An antibody Fv against a BamE domain protein

The starting design is an antibody Fv whose heavy and light chain loops sit against a short helix and neighbouring loops of a BamE domain-containing outer membrane protein assembly factor from Gammaproteobacteria. All structures and binding effects here are computed, not measured.

Target: MNIYPKVGIDNIQLGMNRRQVTDILGEPLEINTEKGDVEWVYTQNLELSFQREDLYLLGVITIGCKSARLYSKRIIGCNEGELTNIFPFLSLEDDFEEFGKDYVSQEKELSVWVTDGNVTNVSIFPEYDSTGEIPIWPKLSTVQI

Starting design: VH: QVQLVQSGGGLVKPGGSLRLSCAASGFTFSKRWMSWIRQAPGKGLEWVSDINSDGSDIEYADFVKGRLTISRDNVKNSMYLHMNSLRVEDTAVYYCARGLVKLEVWGQGTLVTVSA VL: EIVMTQSPGTLSLSPGETATLSCRASQMVDEGFVAWYQQRRGQAPRLLIYGNSMRLTDTPDRFRGSGSGTDFILTISRLEPEDFAVYYCQYAEDYPITFGQGTKLEIK

Computed backbone of the complex, before any changes:
Amino acid sequence: MNIYPKVGIDNIQLGMNRRQVTDILGEPLEINTEKGDVEWVYTQNLELSFQREDLYLLGVITIGCKSARLYSKRIIGCNEGELTNIFPFLSLEDDFEEFGKDYVSQEKELSVWVTDGNVTNVSIFPEYDSTGEIPIWPKLSTVQI
Amino acid sequence: QVQLVQSGGGLVKPGGSLRLSCAASGFTFSKRWMSWIRQAPGKGLEWVSDINSDGSDIEYADFVKGRLTISRDNVKNSMYLHMNSLRVEDTAVYYCARGLVKLEVWGQGTLVTVSA
Amino acid sequence: EIVMTQSPGTLSLSPGETATLSCRASQMVDEGFVAWYQQRRGQAPRLLIYGNSMRLTDTPDRFRGSGSGTDFILTISRLEPEDFAVYYCQYAEDYPITFGQGTKLEIK
């Protein structure tokens, strides 16, 4: 599985509606709803978020699959001390102590979560317009690169 | 003090074999990526291979695939480059380095000479 | 494969001058994966700049990395005698990892 910041993963793309996702992945194992926002949970530690403010288009992909690659390098299970050696654009945003740490790149719309000194998941987001309010959803052709 | 000390190398005939060693000290070797970089006499730097902390992610340059093998021993804090089917164009100083994208710590280099 | 082409091949300057070393990628690259190394005669290379413009703690502030897209520059202000060495740029976004061919900065 390959992660493409601001775009998606191999066959799933930010900006897809829920039907487009089920046509590719089938039904999720779990559906969680909180304050009207919807999260779908799949096997291989894949979670998809469809928020009300995005009209339930796929706005966050969270990946915990150990085989996942970011810039051709495995990232899940990566030691925290190596994270900025492998991905120099990441910086520590928040430290929640025993609950984990969040390493981010605003330019790449990328969040990397560290628990007990190792990367546990990666979240990707769309690019936003100059106001910071409106997602710029990727086009179909970006999936092929 | 953070240090990489290299050993091995020397003169070998074409088709021969060598094992290069890189011993680490002063840091937690088992948690770091390691790389091999080579430099032919009077030439520039050339990436050869890298290996992640537990050896589960290994890459090789195309010109060495099938002939060179990277390995590591996290108990002995050492990395190795097993070199087989050596060619004259493999003649170079071989450096071990800590890291992947940022090569922050370098060994002193080991000369490998392949000559008939 | 991304080819990193450095220019000039040799740059002859005097201490106190400013050096400008160029590195051009064969296609657009993510600058977060561009780094610069110094190699003094008879020594192993030394990392100076990573992420295009980030200095290591022990890298003097007279070393500055800049550029984007395909064109990257190392600027060395107020040259000191120890700065006369060979400099390599590196690309490490994707495999294969590549280095430029080097720029030799020599004393005039």
């Amino acid at each position: 599985m390959n992660i493409y910041p601001k775009v998606g993963i191999d066959n799933i793309q930010l900006g897809m509606n829920r039907r487009q996702v089920t046509d590719i992945l089938g039904e999720p194992l779990e559906i969680n709803t909180e304050k009207g926002d919807v999260e779908w949970v799949y096997t291989q530690n894949l979670e998809l978020s469809f928020q009300r403010e995005d009209l339930y288009l796929l706005g966050v992909i969270t990946i915990g699959c150990k085989s996942a690659r970011l810039y051709s390098k495995r990232i899940i299970g990566c030691n925290e001390g190596e994270l900025t050696n492998i991905f120099p654009f990441l910086s520590l945003e928040d430290d929640f102590e025993e609950f984990g740490k969040d390493y981010v790149s605003q330019e790449k719309e990328l969040s990397v979560w560290v628990t007990d000194g190792n990367v546990t998941n990666v979240s990707i987001f769309p690019e936003y317009d100059s106001t910071g309010e409106i997602p710029i959803w990727p086009k179909l052709s970006t999936v092929q690169i | 003090q953070v240090q990489l000390v290299q050993s091995g190398g020397g003169l070998v005939k074409p088709g021969g074999s060598l094992r290069l060693s890189c011993a680490a000290s002063g840091f937690t070797f088992s948690k770091r990526w390691m790389s091999w970089i080579r430099q032919a006499p009077g030439k520039g730097l050339e990436w050869v291979s890298d290996i992640n902390s537990d050896g589960s992610d290994i890459e090789y340059a195309d010109f060495v695939k099938g002939r060179l093998t990277i390995s590591r021993d996290n108990v002995k804090n050492s990395m190795y480059l097993h070199m087989n089917s050596l060619r004259v164009e493999d003649t170079a100083v071989y450096y071990c380095a800590r890291g992947l994208v940022k090569l922050e710590v370098w060994g002193q280099g080991t000369l490998v000479t392949v000559s008939a | 494969e991304i080819v990193m082409t450095q220019s000039p091949g040799t740059l002859s300057l005097s201490p106190g001058e400013t050096a400008t070393l160029s590195c051009r990628a064969s296609q657009m690259v993510d600058e977060g994966f561009v780094a610069w190394y110094q190699q003094r005669r008879g020594q192993a290379p030394r990392l100076l700049i990573y992420g295009n413009s980030m200095r290591l703690t022990d890298t003097p502030d007279r070393f500055r990395g800049s550029g984007s897209g395909t064109d990257f520059i190392l600027t060395i202000s107020r040259l000191e005698p120890e700065d006369f060495a060979v400099y390599y740029c590196q690309y490490a976004e994707d495999y294969p990892i590549t280095f430029g061919q080097g720029t030799k900065l020599e004393i005039k």

Heavy and light chain residues carry the prefixes H: and L: and are numbered sequentially along each chain; unprefixed residues belong to the target. CDR-H3 lies along helix residues Asn85 and Ile86, while CDR-H1 meets Asn79 and Glu82. H:Asp57 in CDR-H2 pairs with Arg69. In CDR-L1, L:Asp30 pairs with Lys108 and L:Phe33 rests on Tyr71, Pro88 and Phe89. CDR-L3 follows Tyr71 to Lys73.

The first design, H:Val101Ser + H:Lys102Leu + L:Ala92Glu, gives a large loss of predicted affinity. Originally, H:Val101 packs against Ile86 and Pro88, while the backbones of H:Lys102 and L:Ala92 hydrogen-bond to Asn85 and Lys73. Serine offers less nonpolar surface, but the variant has no reliable pose to confirm a cause.

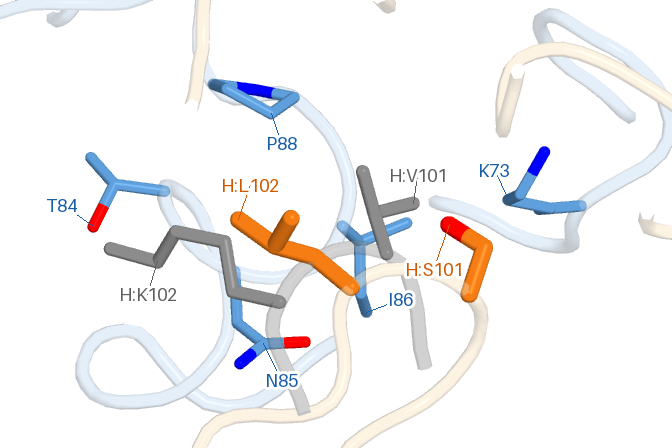
H:Lys102Leu and H:Val101Ser overlaid on the earlier pose near Asn85, Ile86 and Pro88, with old side chains gray, new ones orange and target residues blue. In every panel, a dashed line is a polar contact in that particular model; some don't hold up in repeat predictions, and the text doesn't count them.

Swapping in H:Ser56Asn + H:Gly99Lys + H:Lys102Arg is expected to leave a much weaker binder. H:Ser56 only grazes Arg74, and H:Gly99 grazes Asn85. Longer side chains may crowd the helix, though the new placement is uncertain.

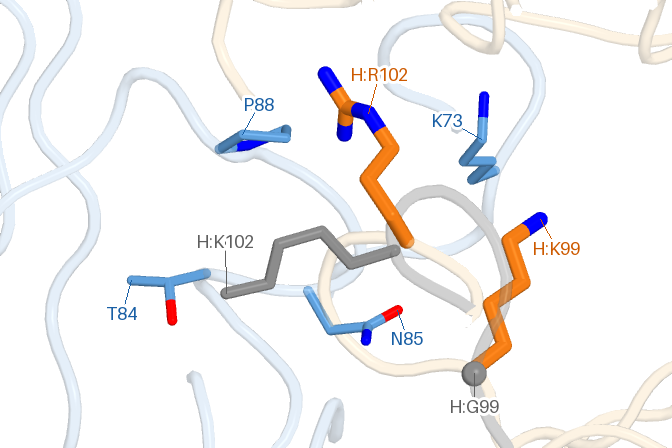
H:Lys102Arg and H:Gly99Lys overlaid on the earlier pose near Lys73, Thr84 and Asn85.

The binder with H:Asp57Leu + L:Phe33Leu is predicted to fall far short of the best design so far. No dependable pose emerges, but leucine can supply neither the charge that pairs with Arg69 nor the ring that covers Tyr71, Pro88 and Phe89.

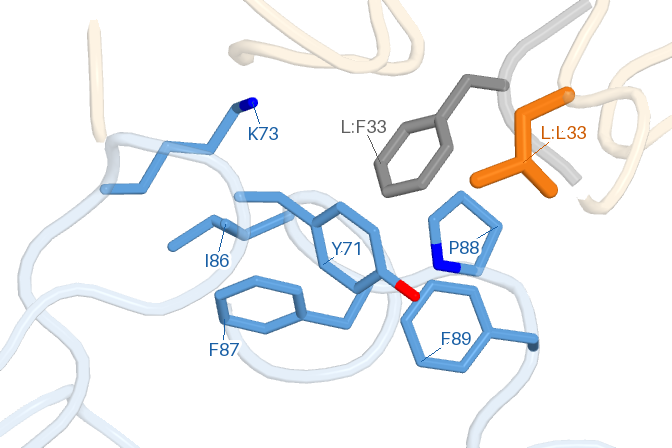
L:Phe33Leu overlaid on the earlier pose near Tyr71, Pro88 and Phe89.

When L:Ala92Met is applied, modelled binding weakens. This CDR-L3 alanine hydrogen-bonds to Lys73 through its backbone. A larger side chain might disturb that approach, although the variant's pose is unresolved.

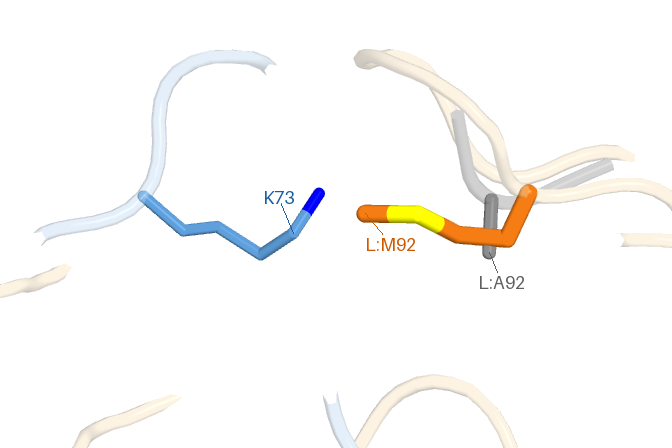
L:Ala92Met beside Lys73.

Applied to the best design so far, H:Lys102Pro + L:Tyr50Leu + L:Asp94Glu strongly disfavors predicted binding. Proline lacks an amide hydrogen and may distort the backbone that meets Asn85. Framework residue L:Tyr50 had brushed Pro88, and L:Asp94 had hydrogen-bonded to Ser72. With no settled pose, the effects cannot be separated.

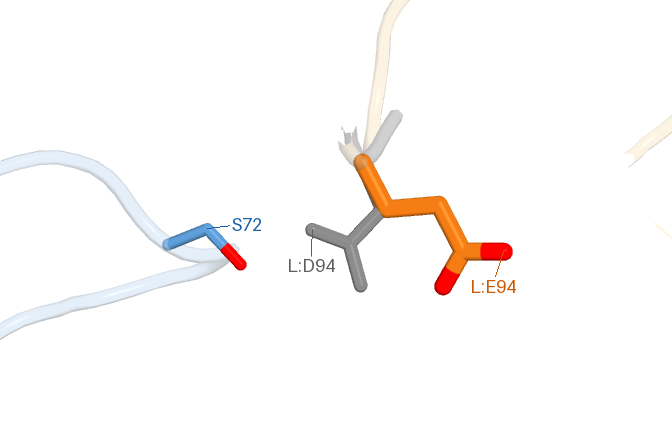
L:Asp94Glu overlaid on the earlier pose beside Ser72.

The variant H:Asp57Glu + H:Gly99Asn + L:Asp30Glu shows a steep drop in computed affinity. Both acids keep their charge but lengthen, possibly misaligning the salt bridges to Arg69 and Lys108, while asparagine adds bulk near Asn85. The binder cannot be placed with confidence.

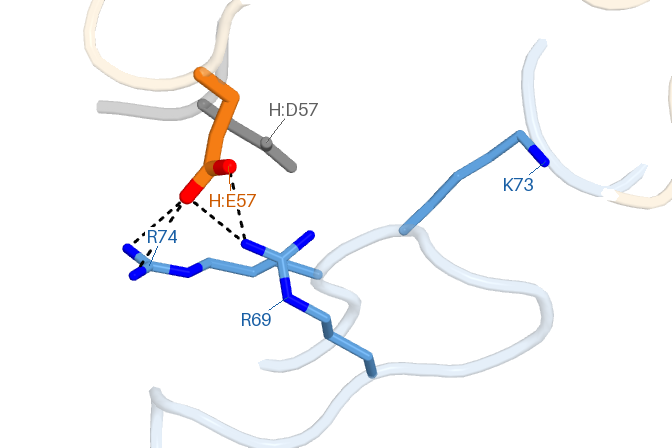
H:Asp57Glu beside Arg69, Lys73 and Arg74.

Introducing H:Asp57Glu + H:Glu104Phe + L:Asp30Gly is predicted to make a far weaker binder. Besides lengthening the partner of Arg69, it removes the carboxylates that engage Asn85 from CDR-H3 and Lys108 from CDR-L1. The pose is again uncertain.

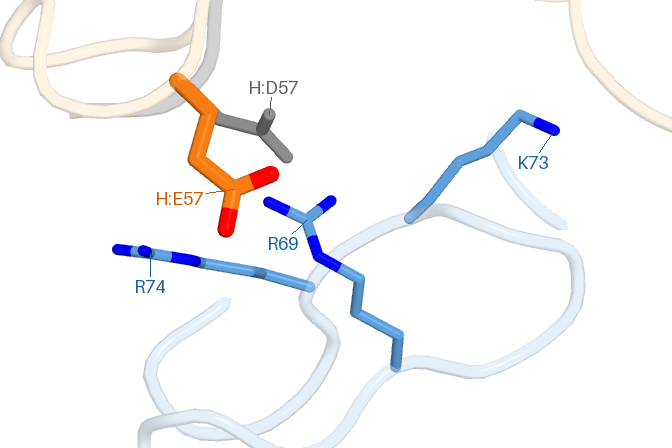
H:Asp57Glu overlaid on the earlier pose beside Arg69, Lys73 and Arg74.

The design with H:Leu100Gln greatly underperforms the starting design in the prediction. The leucine packs against Lys73, and its backbone bonds to Asn85. No trustworthy pose remains, but a polar amide plausibly suits this spot less well than a hydrocarbon.

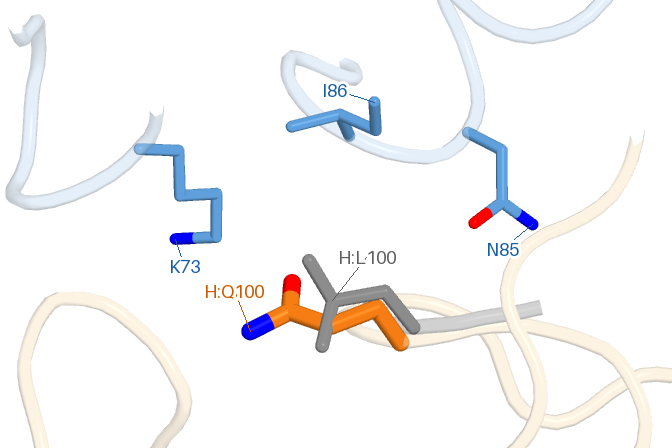
H:Leu100Gln beside Lys73, Asn85 and Ile86.

With H:Lys31Asp + L:Gly32Tyr, binding is expected to strengthen greatly. H:Asp31 rests against Asn79, as the lysine did. In CDR-L1, where glycine hardly reached Pro88, tyrosine packs against Phe89 and Glu107 and hydrogen-bonds to the latter. A ring with a polar tip seems suited to this mixed surface, though neither mutation is tested alone. Both are carried forward.

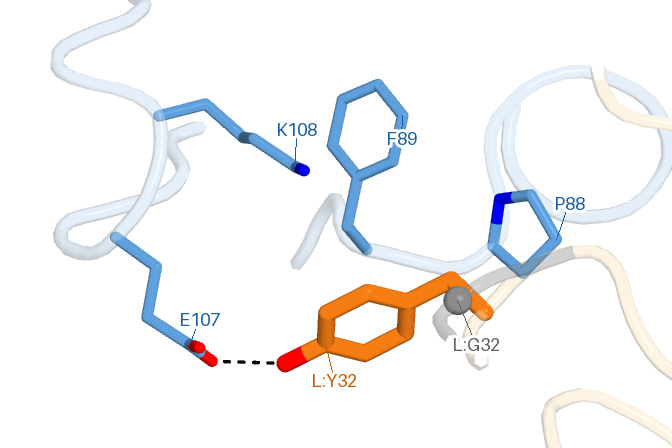
L:Gly32Tyr beside Pro88, Phe89, Glu107 and Lys108.

Added to this new design, H:Asp31Ser + L:Ala92Glu + L:Asp94Leu heavily disfavors modelled binding. Serine still touches Asn79, and L:Glu92 trades a backbone bond to Lys73 for a salt bridge. However, L:Leu94 loses the hydrogen bond to Ser72, L:Tyr95 leaves that residue too, and H:Glu104 releases Asn85. The new salt bridge apparently cannot compensate.

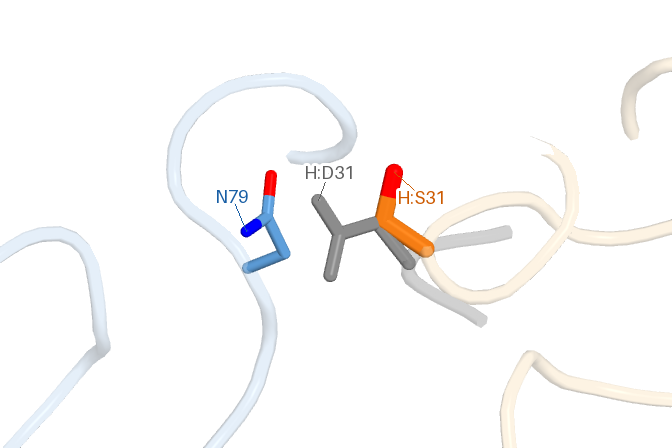
H:Asp31Ser beside Asn79.

The variant L:Tyr32Arg + L:Tyr95Pro leaves predicted affinity about level. Arginine lies against Pro88 and Phe89 and forms a salt bridge with Glu107, so it appears to fill tyrosine's role. Proline gives up the packing on Ser72, and H:Glu59 gains a salt bridge to Lys73. Gains and losses may cancel, and the pair is not kept.

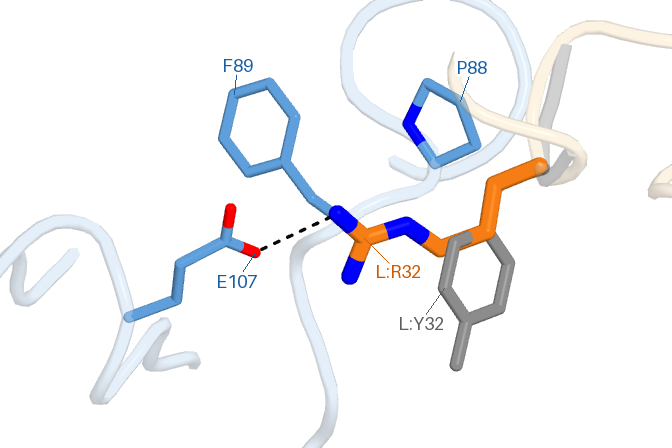
L:Tyr32Arg beside Pro88, Phe89 and Glu107, with the old binder overlaid on the new pose.

Swapping in H:Leu100Val is expected to give a stronger binder, and the mutation is kept. Valine touches Lys73 and Ile86 more lightly than leucine, and several hydrogen bonds to Asn85 disappear. Meanwhile H:Val101 reaches Lys73, H:Ser56 bonds to Arg74 and H:Glu59 pairs with Arg69. The smaller, still nonpolar side chain may let neighbouring loops settle better.

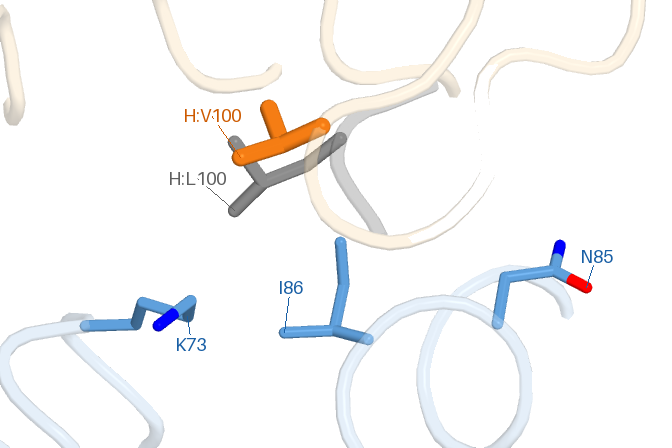
H:Leu100Val beside Lys73, Asn85 and Ile86.

The binder with L:Phe33Ile + L:Tyr95His is predicted to trail the best design so far by a wide margin. Histidine adds hydrogen bonds to Ser72, but isoleucine loses the ring's contacts with Tyr71 and Phe89, and L:Asp30 ends up near the like-charged Glu107. Together with the earlier leucine variant, this suggests that L:Phe33 needs its ring.

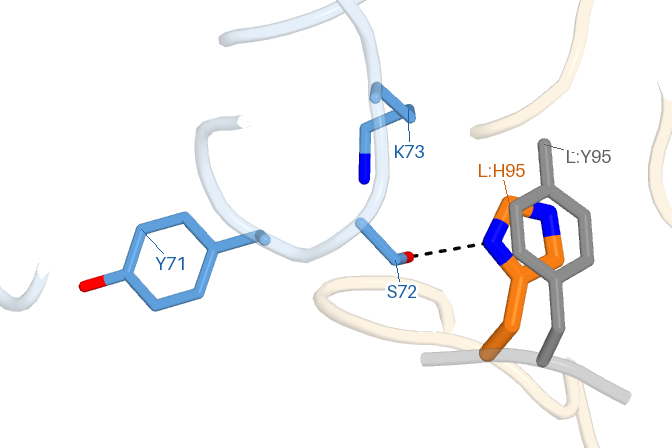
L:Tyr95His beside Tyr71, Ser72 and Lys73.

When H:Trp33Gly + H:Val101Thr + H:Lys102Ile is applied, computed binding strengthens. Glycine gives up tryptophan's packing on Lys73, Glu82 and Ile86 but keeps the backbone bond to Glu82, which H:Asp31 and H:Ser53 now also engage. Threonine retains valine's branched shape, packs on Ile86 and Pro88, and adds a hydrogen bond to the Ile86 backbone. Isoleucine packs on Pro88 and bonds to Asn85 through its backbone. Removing the bulky ring may allow a closer fit, but the credit is shared, and all three are carried forward.

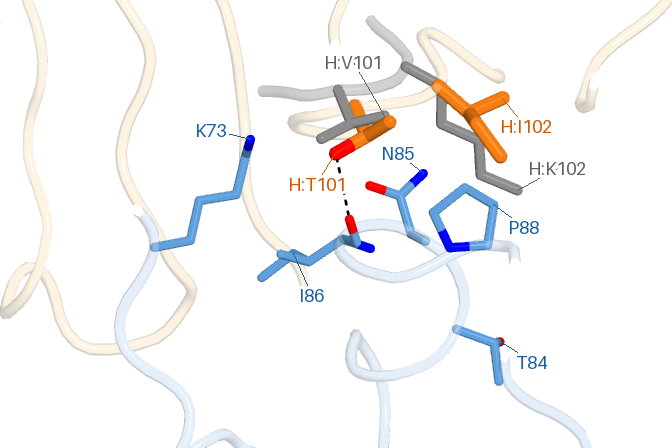
H:Val101Thr and H:Lys102Ile beside Asn85, Ile86 and Pro88.

Applied next, H:Gly99Ala sharply disfavors predicted binding. Alanine presses on Asn85, which glycine only skimmed, and H:Val100 loses its packing on Ile86. As with lysine and asparagine here, the loop may lack room for a side chain or need glycine's flexibility.

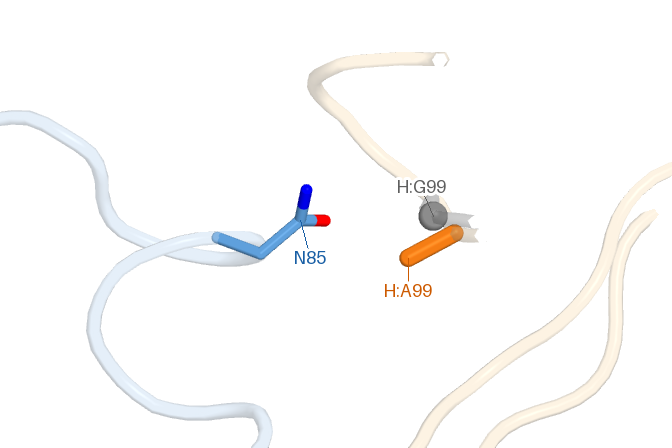
H:Gly99Ala beside Asn85.

The variant H:Asp31Asn has about the same predicted affinity as the best design so far and is not adopted. Asparagine preserves the packing and hydrogen bond with Asn79 and the backbone bond to Glu82, so the negative charge seems dispensable.

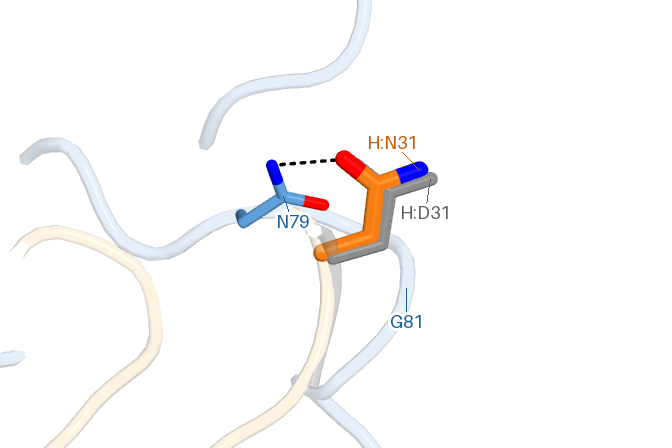
H:Asp31Asn beside Asn79 and Gly81.

The best design overall carries H:Lys31Asp + H:Trp33Gly + H:Leu100Val + H:Val101Thr + H:Lys102Ile + L:Gly32Tyr. It has a confidently modelled interface and is predicted to bind far better than the start.

Final design: VH: QVQLVQSGGGLVKPGGSLRLSCAASGFTFSDRGMSWIRQAPGKGLEWVSDINSDGSDIEYADFVKGRLTISRDNVKNSMYLHMNSLRVEDTAVYYCARGVTILEVWGQGTLVTVSA VL: EIVMTQSPGTLSLSPGETATLSCRASQMVDEYFVAWYQQRRGQAPRLLIYGNSMRLTDTPDRFRGSGSGTDFILTISRLEPEDFAVYYCQYAEDYPITFGQGTKLEIK

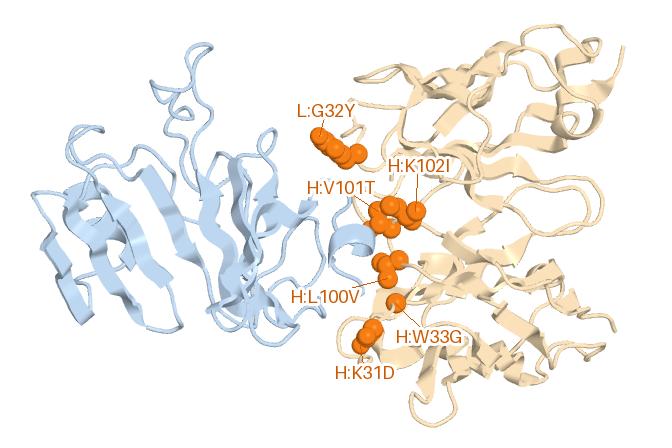
The final complex, with the target pale blue, the binder pale orange and side chains that differ from the start as orange spheres.

For this target, the predictions favor a compact CDR-H3 against Asn85, Ile86 and Pro88: H:Gly99, a small nonpolar H:Val100, and the branched H:Thr101 and H:Ile102. Those last two arrive together with H:Gly33, which bonds to Glu82 through its backbone. Near Asn79, either H:Asp31 or H:Asn31 serves. The patch of Tyr71, Pro88, Phe89 and Glu107 suits an aromatic L:Phe33 beside a large residue with a polar tip, such as L:Tyr32.

The predictions also favor retaining the short acids H:Asp57, L:Asp30 and L:Asp94 opposite Arg69, Lys108 and Ser72, although these are only changed in combinations. The clearest things to avoid are a side chain in place of H:Gly99, a polar glutamine at heavy position 100 and extra bulk at L:Ala92.